# A nanobody on the strands and loops of a DNA primase

The nanobody covered a patch of short strands and adjoining loops on DNA primase from Gammaproteobacteria, the enzyme that makes RNA primers for replication. The patch mixed aromatic side chains with serines and threonines, beside a loop containing cysteine and glycine.

Target sequence: MAGRIPRTFIDDLITRVDIVDLIDNYVSLRKSGRNYTALCPFHNEKTPSFTVSSDKQFYYCFGCGAHGTAITFLMNYAHLNFPSHQNPHIRCQRQT

Starting nanobody: QVQLVESGGGLVQAGGSLTLSCVASGRTDSLSIMGWFRQAPGKEREFVAAINLRYDMTNYADSVKGRFTISRDDAKNTVYLQMNSLKPEETAVYYCAATLSEGGAFVRDKIDYWGQGTQVTVSS

Co-folded model of the target and the binder:
């Protein structure tokens, strides 16, 4: 068993995880039309600009530009809460 | 460089509808987000609506949700703001705005391009 995970396996996991259900575990999402919104966990703001699309399985913050898939969210969010867990792969990874 | 030209402003009765257009020209393939701000007399320029051109995601100010719709036509490099159920307090100059590069934000201080504005007047 190789120590690396194939790209196709990662793609399959992403399609099985619902981004709205995942993110709702960490931020308080509120349905807003076809999308969900919240205050962004990645920058300070008073007006919700963090947007999650169930249709696109993608998030975008209009306040700071943070964006990505469910996996991208987990990696960036874990980086914010890093004091209890060090993950050098998150810190070394560029978004790809 | 990018030029933004708004159109569709005018006078409308309260409860009426109006569609604003913003045509982008120049190097438009560098744009990330387009949208609208407005400025009423004596007030600061405030956010209205935005659309991310790559991901097709939208955001609206709370005061306009359910009444305003932002959309686009990529073939024409045009963004529209459909404004329904207009209120007198929505009288303002409406500015088209755009930001560069992926991961851009759509906040007043980070806007890269502004249009000249179009007047919307909602009569009571």
């Amino acid at each position: 068993m190789a120590g690396r995970i194939p790209r196709t396996f990662i793609d399959d996991l992403i399609t099985r995880v619902d981004i709205v259900d995942l993110i709702d575990n960490y931020v308080s999402l509120r349905k807003s039309g076809r999308n969900y919104t919240a205050l962004c966990p990645f920058h300070n703001e008073k007006t919700p600009s963090f947007t999650v699309s169930s249709d696109k399985q993608f998030y975008y913050c209009f306040g700071c530009g943070a964006h990505g898939t469910a996996i991208t969210f987990l990696m960036n969010y874990a980086h914010l809460n890093f004091p209890s867990h060090q993950n050098p792969h998150i810190r070394c990874q560029r978004q790809t | 460089q990018v030029q933004l030209v708004e159109s569709g402003g005018g006078l409308v009765q309260a409860g009426g509808s109006l569609t604003l257009s913003c045509v982008a020209s120049g190097r438009t393939d560098s744009l990330s987000i387009m949208g609208w701000f407005r400025q009423a007399p004596g007030k600061e320029r405030e956010f209205v609506a935005a659309i991310n051109l790559r991901y097709d995601m939208t955001n609206y100010a709370d005061s306009v949700k359910g009444r305003f719709t932002i959309s686009r036509d990529d073939a024409k490099n045009t963004v529209y703001l459909q404004m329904n159920s207009l209120k007198p307090e929505e009288t303002a100059v409406y500015y088209c705005a755009a930001t560069l590069s992926e991961g851009g934000a759509f906040v007043r201080d980070k806007i890269d391009y502004w249009g000249q504005g179009t007047q919307v007047t909602v009569s009571s």

Every structure and every effect on binding described here was computed, and none was measured. Numbering runs sequentially along each chain and follows no antibody scheme. Each variant was built from, and compared with, the best design so far, called the reference.

## CDR2 and the aromatic patch

The first variant changed alanine 50 to aspartate and isoleucine 51 to valine. Ala50 had rested against the target's Phe62, which Ile51 only grazed. The prediction was a large regression from the reference. No reliable binding arrangement emerged, perhaps because a carboxylate is costly to bury against an aromatic ring.

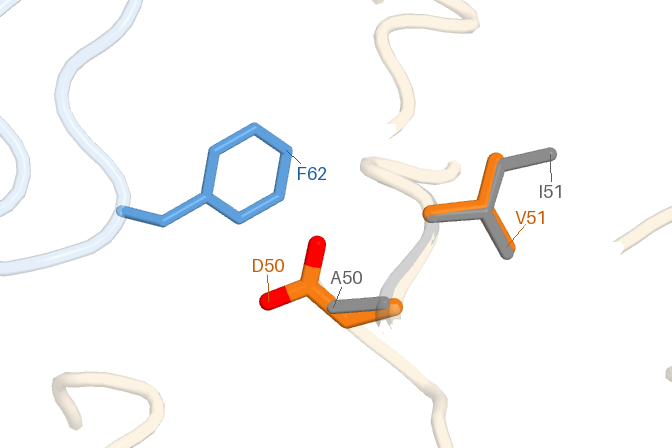
Alanine 50 to aspartate and isoleucine 51 to valine, overlaid on the reference pose near Phe62, with old side chains gray, new ones orange and target residues blue. In every panel, a dashed line is a polar contact in that particular model; the discussion ignores those that don't recur across predictions.

Next came tyrosine 55 to asparagine and glycine 104 to isoleucine. Tyr55 had lain against the target's Phe58, Tyr60 and His67, while the Gly104 backbone hydrogen-bonded to Tyr60. The pair was predicted to make a much looser binder. Its placement was uncertain, and either the lost ring or the added bulk could have been responsible.

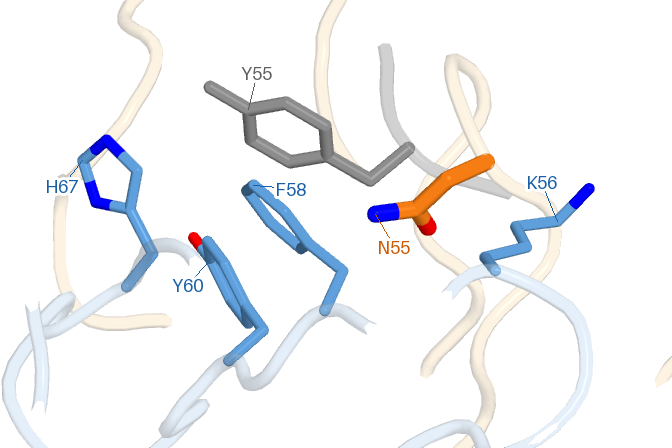
Tyrosine 55 to asparagine, with target Lys56, Phe58, Tyr60 and His67.

Methionine 57 to tyrosine was paired with glycine 103 to tyrosine. Met57 had spanned target residues Thr51 to Ser53, Phe58 to Tyr60, and Phe62, while Gly103 skimmed Tyr60, Cys64, Gly65 and His67. Predicted affinity fell sharply. The complex could not be modelled with confidence, and rigid rings may have fitted poorly where a flexible chain and a glycine had been.

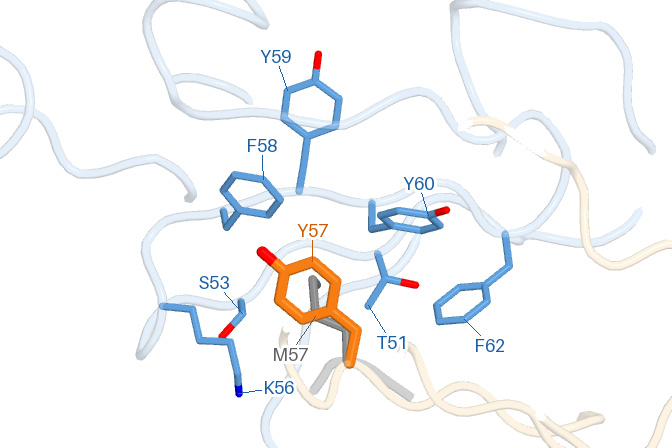
Methionine 57 to tyrosine, overlaid on the reference pose near target Thr51, Phe58, Tyr60 and Phe62.

## CDR3 and the cysteine loop

Another variant combined asparagine 52 to tyrosine, glycine 103 to arginine and phenylalanine 106 to alanine. Asn52 had hydrogen-bonded to the target's Tyr60 and touched Phe62, Gly103 had skimmed the loop, and Phe106 had bonded to Phe62 backbone to backbone. For modelled binding, the combination was severely detrimental. No dependable pose remained to distinguish among three drastic changes in size.

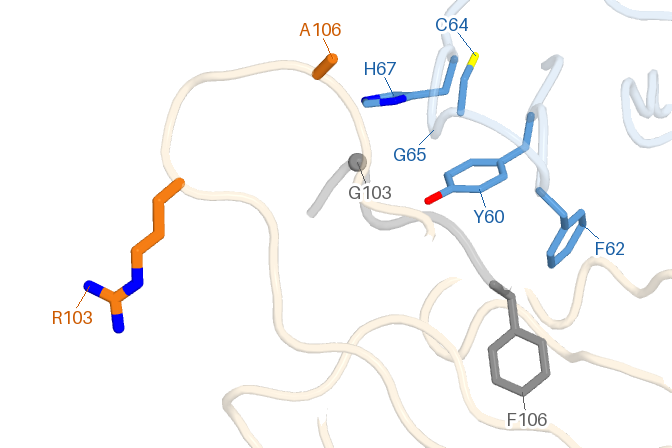
Glycine 103 to arginine and phenylalanine 106 to alanine, overlaid on the reference pose near target Tyr60, Phe62, Cys64 and His67.

Asparagine 52 to tyrosine recurred with isoleucine 51 to glycine and glycine 104 to valine. Ile51 had grazed the target's Phe62, and the other two had hydrogen-bonded to Tyr60. These edits left the predicted hold far looser. The pose was unresolved, possibly because two enlarged residues crowded Tyr60 or because glycine loosened CDR2.

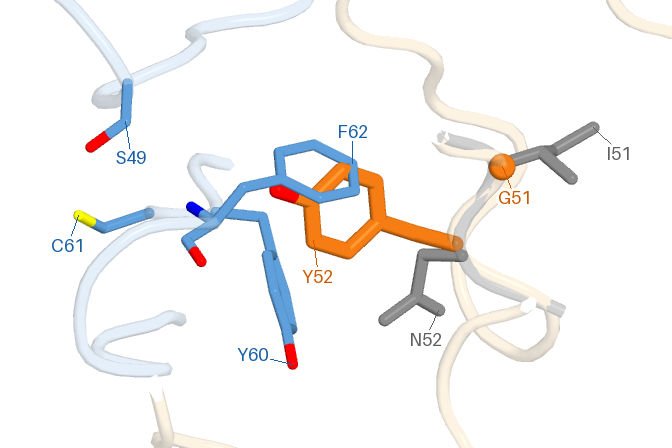
Asparagine 52 to tyrosine and isoleucine 51 to glycine, overlaid on the reference pose near target Tyr60 and Phe62.

Tyrosine 55 to asparagine was then joined by glycine 103 to histidine. Both original residues had bordered the target's Tyr60 and His67. With these swapped in, the nanobody ended up a much weaker predicted binder. It had no convincing placement, and the lost aromatic surface could not be separated from possible crowding at 103.

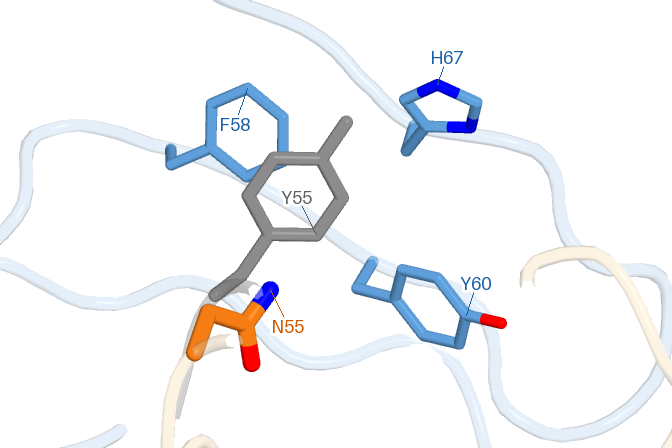
Tyrosine 55 to asparagine, with target Phe58, Tyr60 and His67.

The following variant carried isoleucine 33 to valine, glutamate 102 to lysine and glycine 104 to alanine. Ile33, in CDR1, had pressed on the target's Tyr60 and Phe62, Glu102 had no steady partner, and Gly104 had bonded to Tyr60. The prediction was an improvement, and this became the reference. Val33 and Ala104 kept those contacts, while Lys102 brushed Tyr60, Gly65 and His67.

CDR2 also shifted. Tyr55 traded the target's Tyr60 for Lys56, Asn52 left Phe62, and the Asp56 backbone bonded to Asn35. In the framework, Lys65 no longer sat near the target's like-charged Arg30. The binder may have settled more comfortably, though no single edit could be credited.

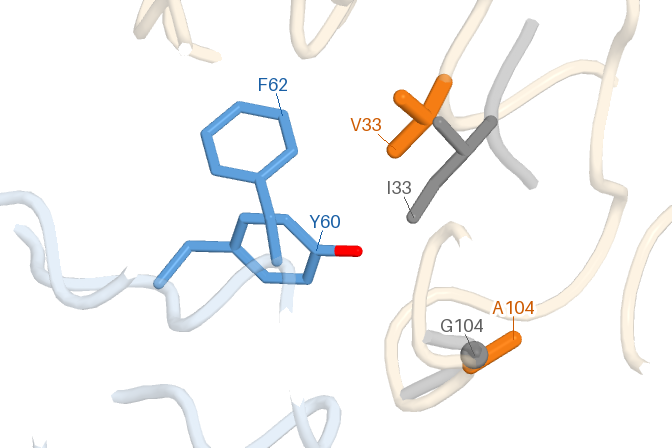
Isoleucine 33 to valine and glycine 104 to alanine, with target Tyr60 and Phe62.

Arginine 54 to serine accompanied glycine 103 to serine. Arg54 had brushed the target's Lys56, and Gly103 had skimmed Cys64, Gly65 and His67. The pair was expected to make a looser binder. Ser54 had no steady partner and Ser103 kept the same light contacts, so the interface offered little explanation.

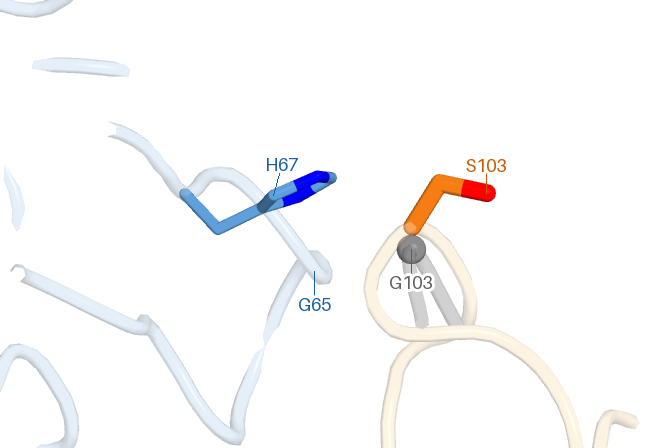
Glycine 103 to serine, with target Gly65 and His67.

Aspartate 56 to serine came with alanine 105 to valine. The Asp56 backbone had bonded to the target's Asn35, and Ala105 had nestled against Cys64. Computed affinity was greatly diminished. No trustworthy pose was found, and branched valine may have been too wide for the space beside the loop.

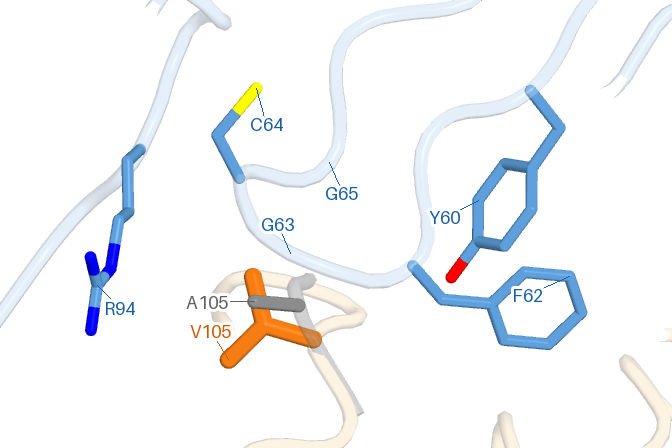
Alanine 105 to valine, with target Phe62, Gly63, Cys64 and Gly65.

The next edits were aspartate 29 to serine and lysine 102 to proline. Asp29 had no steady target contact, and Lys102 had brushed Tyr60, Gly65 and His67. For predicted binding the pair was beneficial, and it was carried forward. Both positions kept their contact patterns, while Met57 slipped off the target's Val52. The contacts did not explain the gain, although proline may have stiffened CDR3 in a useful shape.

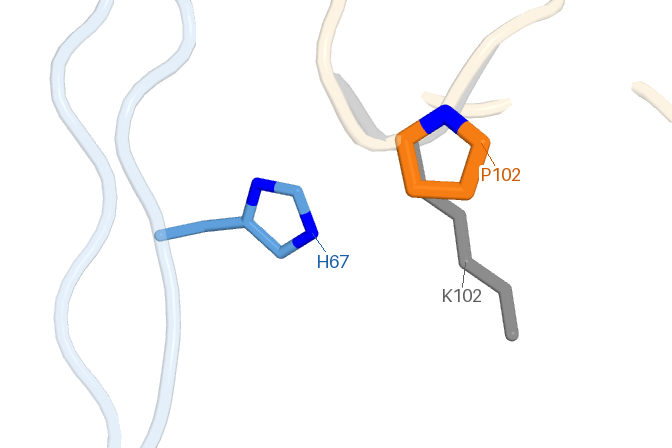
Lysine 102 to proline, with target His67.

## The strand face and its margins

Arginine 54 to serine returned, now with asparagine 59 to leucine. Arg54 by then had no steady partner, and Asn59 lay against the target's Phe62. The edits left the modelled hold tighter, giving a new reference. Ser54 stayed clear of the target, Leu59 reached Ser49 as well as Phe62, and Met57 regained Val52. Leucine was the likelier contributor, since a hydrocarbon side chain covers an aromatic ring without burying polar groups.

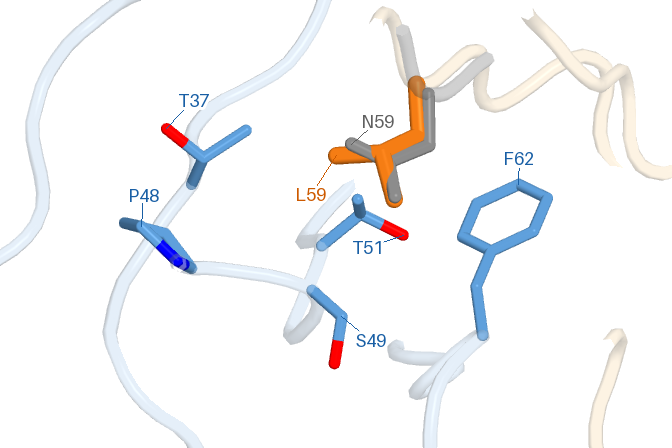
Asparagine 59 to leucine, with target Thr37, Ser49, Thr51 and Phe62.

Tyrosine 55 to arginine was combined with methionine 57 to valine. Tyr55 had leaned on the target's Lys56 and Phe58, while Met57 stretched across Asn35, Thr51 to Ser53, and Phe58 to Tyr60. The swap produced a far weaker predicted binder. Arg55 retained only Phe58, and Val57 touched just Thr51, Tyr60 and Phe62. Valine was probably too short to span the strands, and arginine may have been repelled by Lys56.

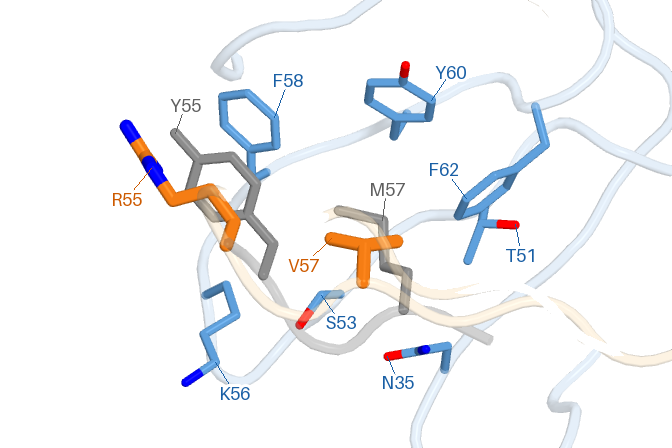
Methionine 57 to valine and tyrosine 55 to arginine, with target Thr51, Lys56, Phe58, Tyr60 and Phe62.

Proline 102 to serine and alanine 105 to serine followed. Pro102 had skimmed the target's Tyr60, Gly65 and His67, and Ala105 had sat against Cys64. The prediction was a regression. Ser102 lost contact, and although Ser105 hydrogen-bonded to the Gly63 backbone, Ala104 lost its bond to Tyr60. Tyr55 moved from Lys56 to Tyr60 and His67, and Asn52 returned to Phe62. The new bond apparently did not repay the disturbance.

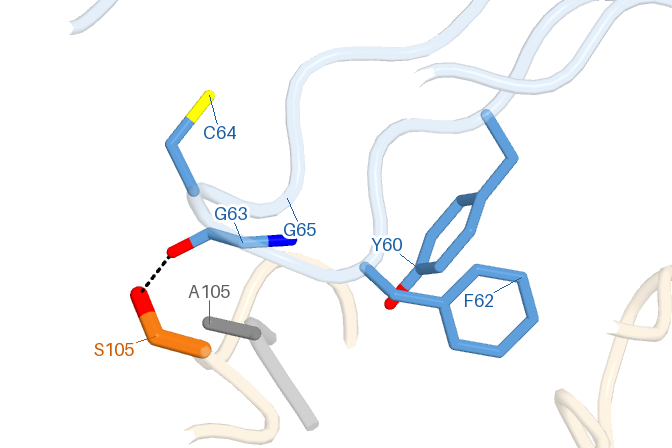
Alanine 105 to serine, with target Phe62, Gly63, Cys64 and Gly65.

## The residues around Phe62

Valine 33 to isoleucine was tried with isoleucine 51 to valine. Val33 had contacted the target's Tyr60 and Phe62, and Ile51 had grazed Phe62. The pair was expected to make a much looser binder. Both new residues kept those partners, Asn52 gained Phe62 and Leu59 gained Thr51. However, Tyr55 left Lys56, Met57 left Phe58, and Lys65 again approached the target's Arg30. An extra carbon at 33 may have nudged the binder out of position.

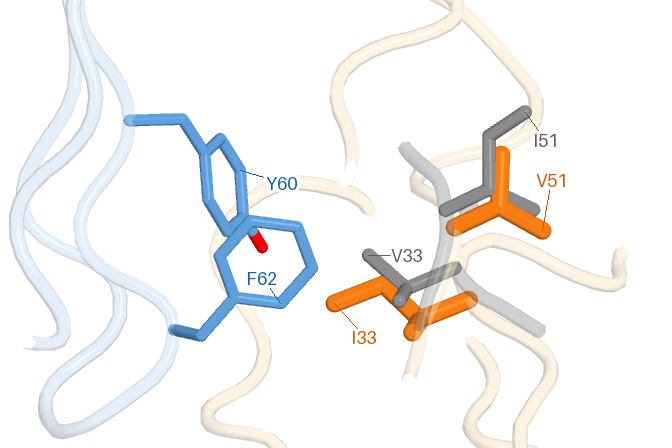
Valine 33 to isoleucine and isoleucine 51 to valine, with target Tyr60 and Phe62.

Tyrosine 55 to phenylalanine, aspartate 56 to phenylalanine and leucine 59 to arginine came together. Tyr55 had met the target's Lys56 and Phe58, Asp56 had brushed Asn35 and Lys56, and Leu59 had covered Ser49 and Phe62. Predicted affinity dropped steeply. The model could not place this variant reliably, and a charge beside Phe62 was one of several possible causes.

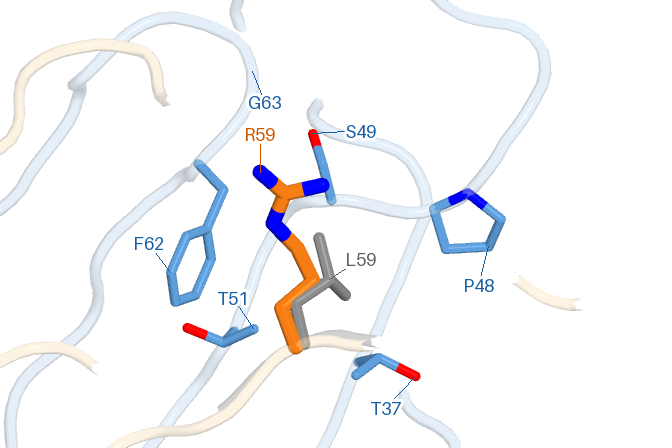
Leucine 59 to arginine, overlaid on the reference pose near target Ser49, Thr51 and Phe62.

Valine 33 to isoleucine reappeared with leucine 59 to asparagine and arginine 108 to aspartate. Val33 and Leu59 had both contacted the target's Phe62, while Arg108 had no steady partner. For computed binding, the set was strongly detrimental. Ile33 kept its partners and Asp108 found none, but Asn59 lost Ser49. Tyr55 again left Lys56 as Asn52 met Phe62. The two reversions probably undid some of the earlier fit.

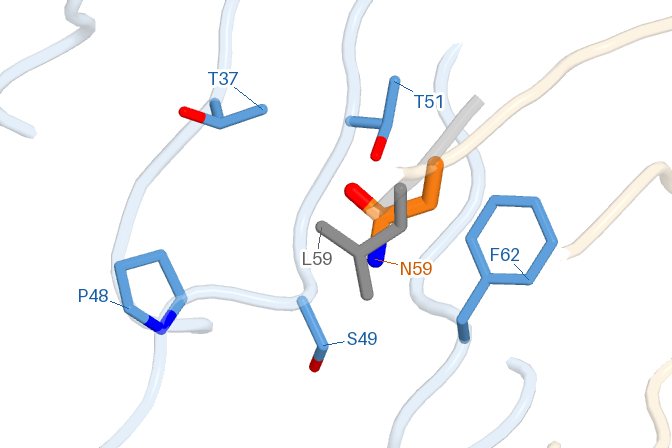
Leucine 59 to asparagine, with target Ser49, Thr51 and Phe62.

Valine 33 to leucine was paired with glycine 103 to arginine. Val33 had rested on the target's Tyr60 and Phe62, and Gly103 had skimmed Cys64, Gly65 and His67. These edits left the predicted hold much looser. Leu33 kept both rings, Arg103 had no steady contact, and the same shift of Tyr55 and Asn52 recurred. Both positions may have had little room for larger residues.

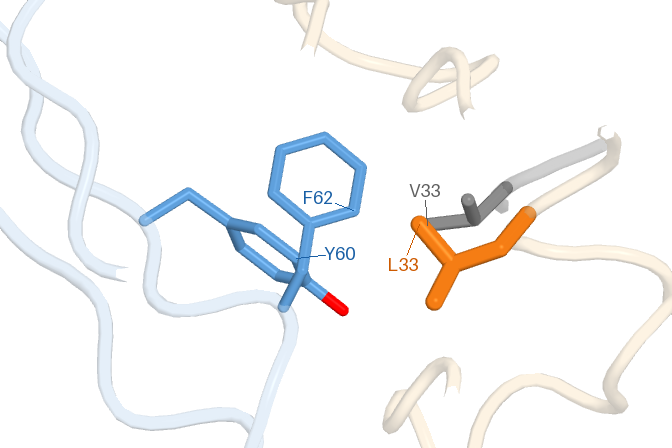
Valine 33 to leucine, with target Tyr60 and Phe62.

## The interface as a whole

The best design was the variant that introduced Ser54 and Leu59, and it also carried Ser29, Val33, Pro102 and Ala104. It was predicted to bind far better than the starting nanobody, with a confidently modelled interface.

Final nanobody: QVQLVESGGGLVQAGGSLTLSCVASGRTSSLSVMGWFRQAPGKEREFVAAINLSYDMTLYADSVKGRFTISRDDAKNTVYLQMNSLKPEETAVYYCAATLSPGAAFVRDKIDYWGQGTQVTVSS

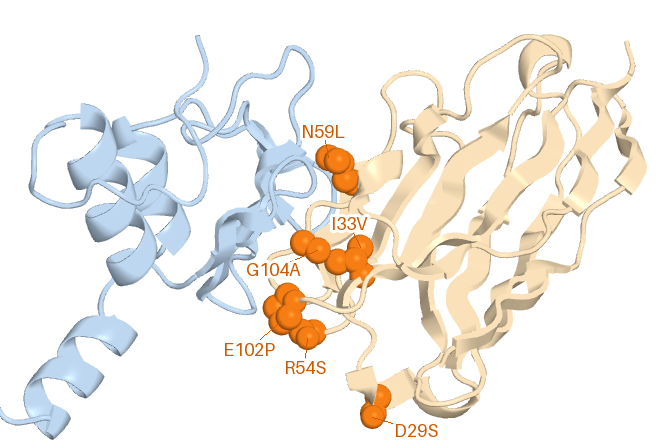
The final complex, with the target pale blue, the binder pale orange and the changed side chains as orange spheres.

The predictions favored compact, nonpolar residues around the target's Tyr60 and Phe62, namely Val33, Ala50 and Leu59. Along the strands they favored long, flexible Met57 and the Tyr55 ring against Lys56 and Phe58, with Thr58 hydrogen-bonding to the target's Asn35. In CDR3 they favored Pro102 followed by small Gly103, Ala104 and Ala105, with backbone bonds running from Ala104 to Tyr60 and from Phe106 to Phe62.

Because edits always came in groups, each preference remained an inference. The predictions argued against any side chain at binder position 103, branching at 104 or 105, anything larger than valine at 33, tyrosine at 52, a shorter or more rigid residue at 57, and charge against the target's Phe62.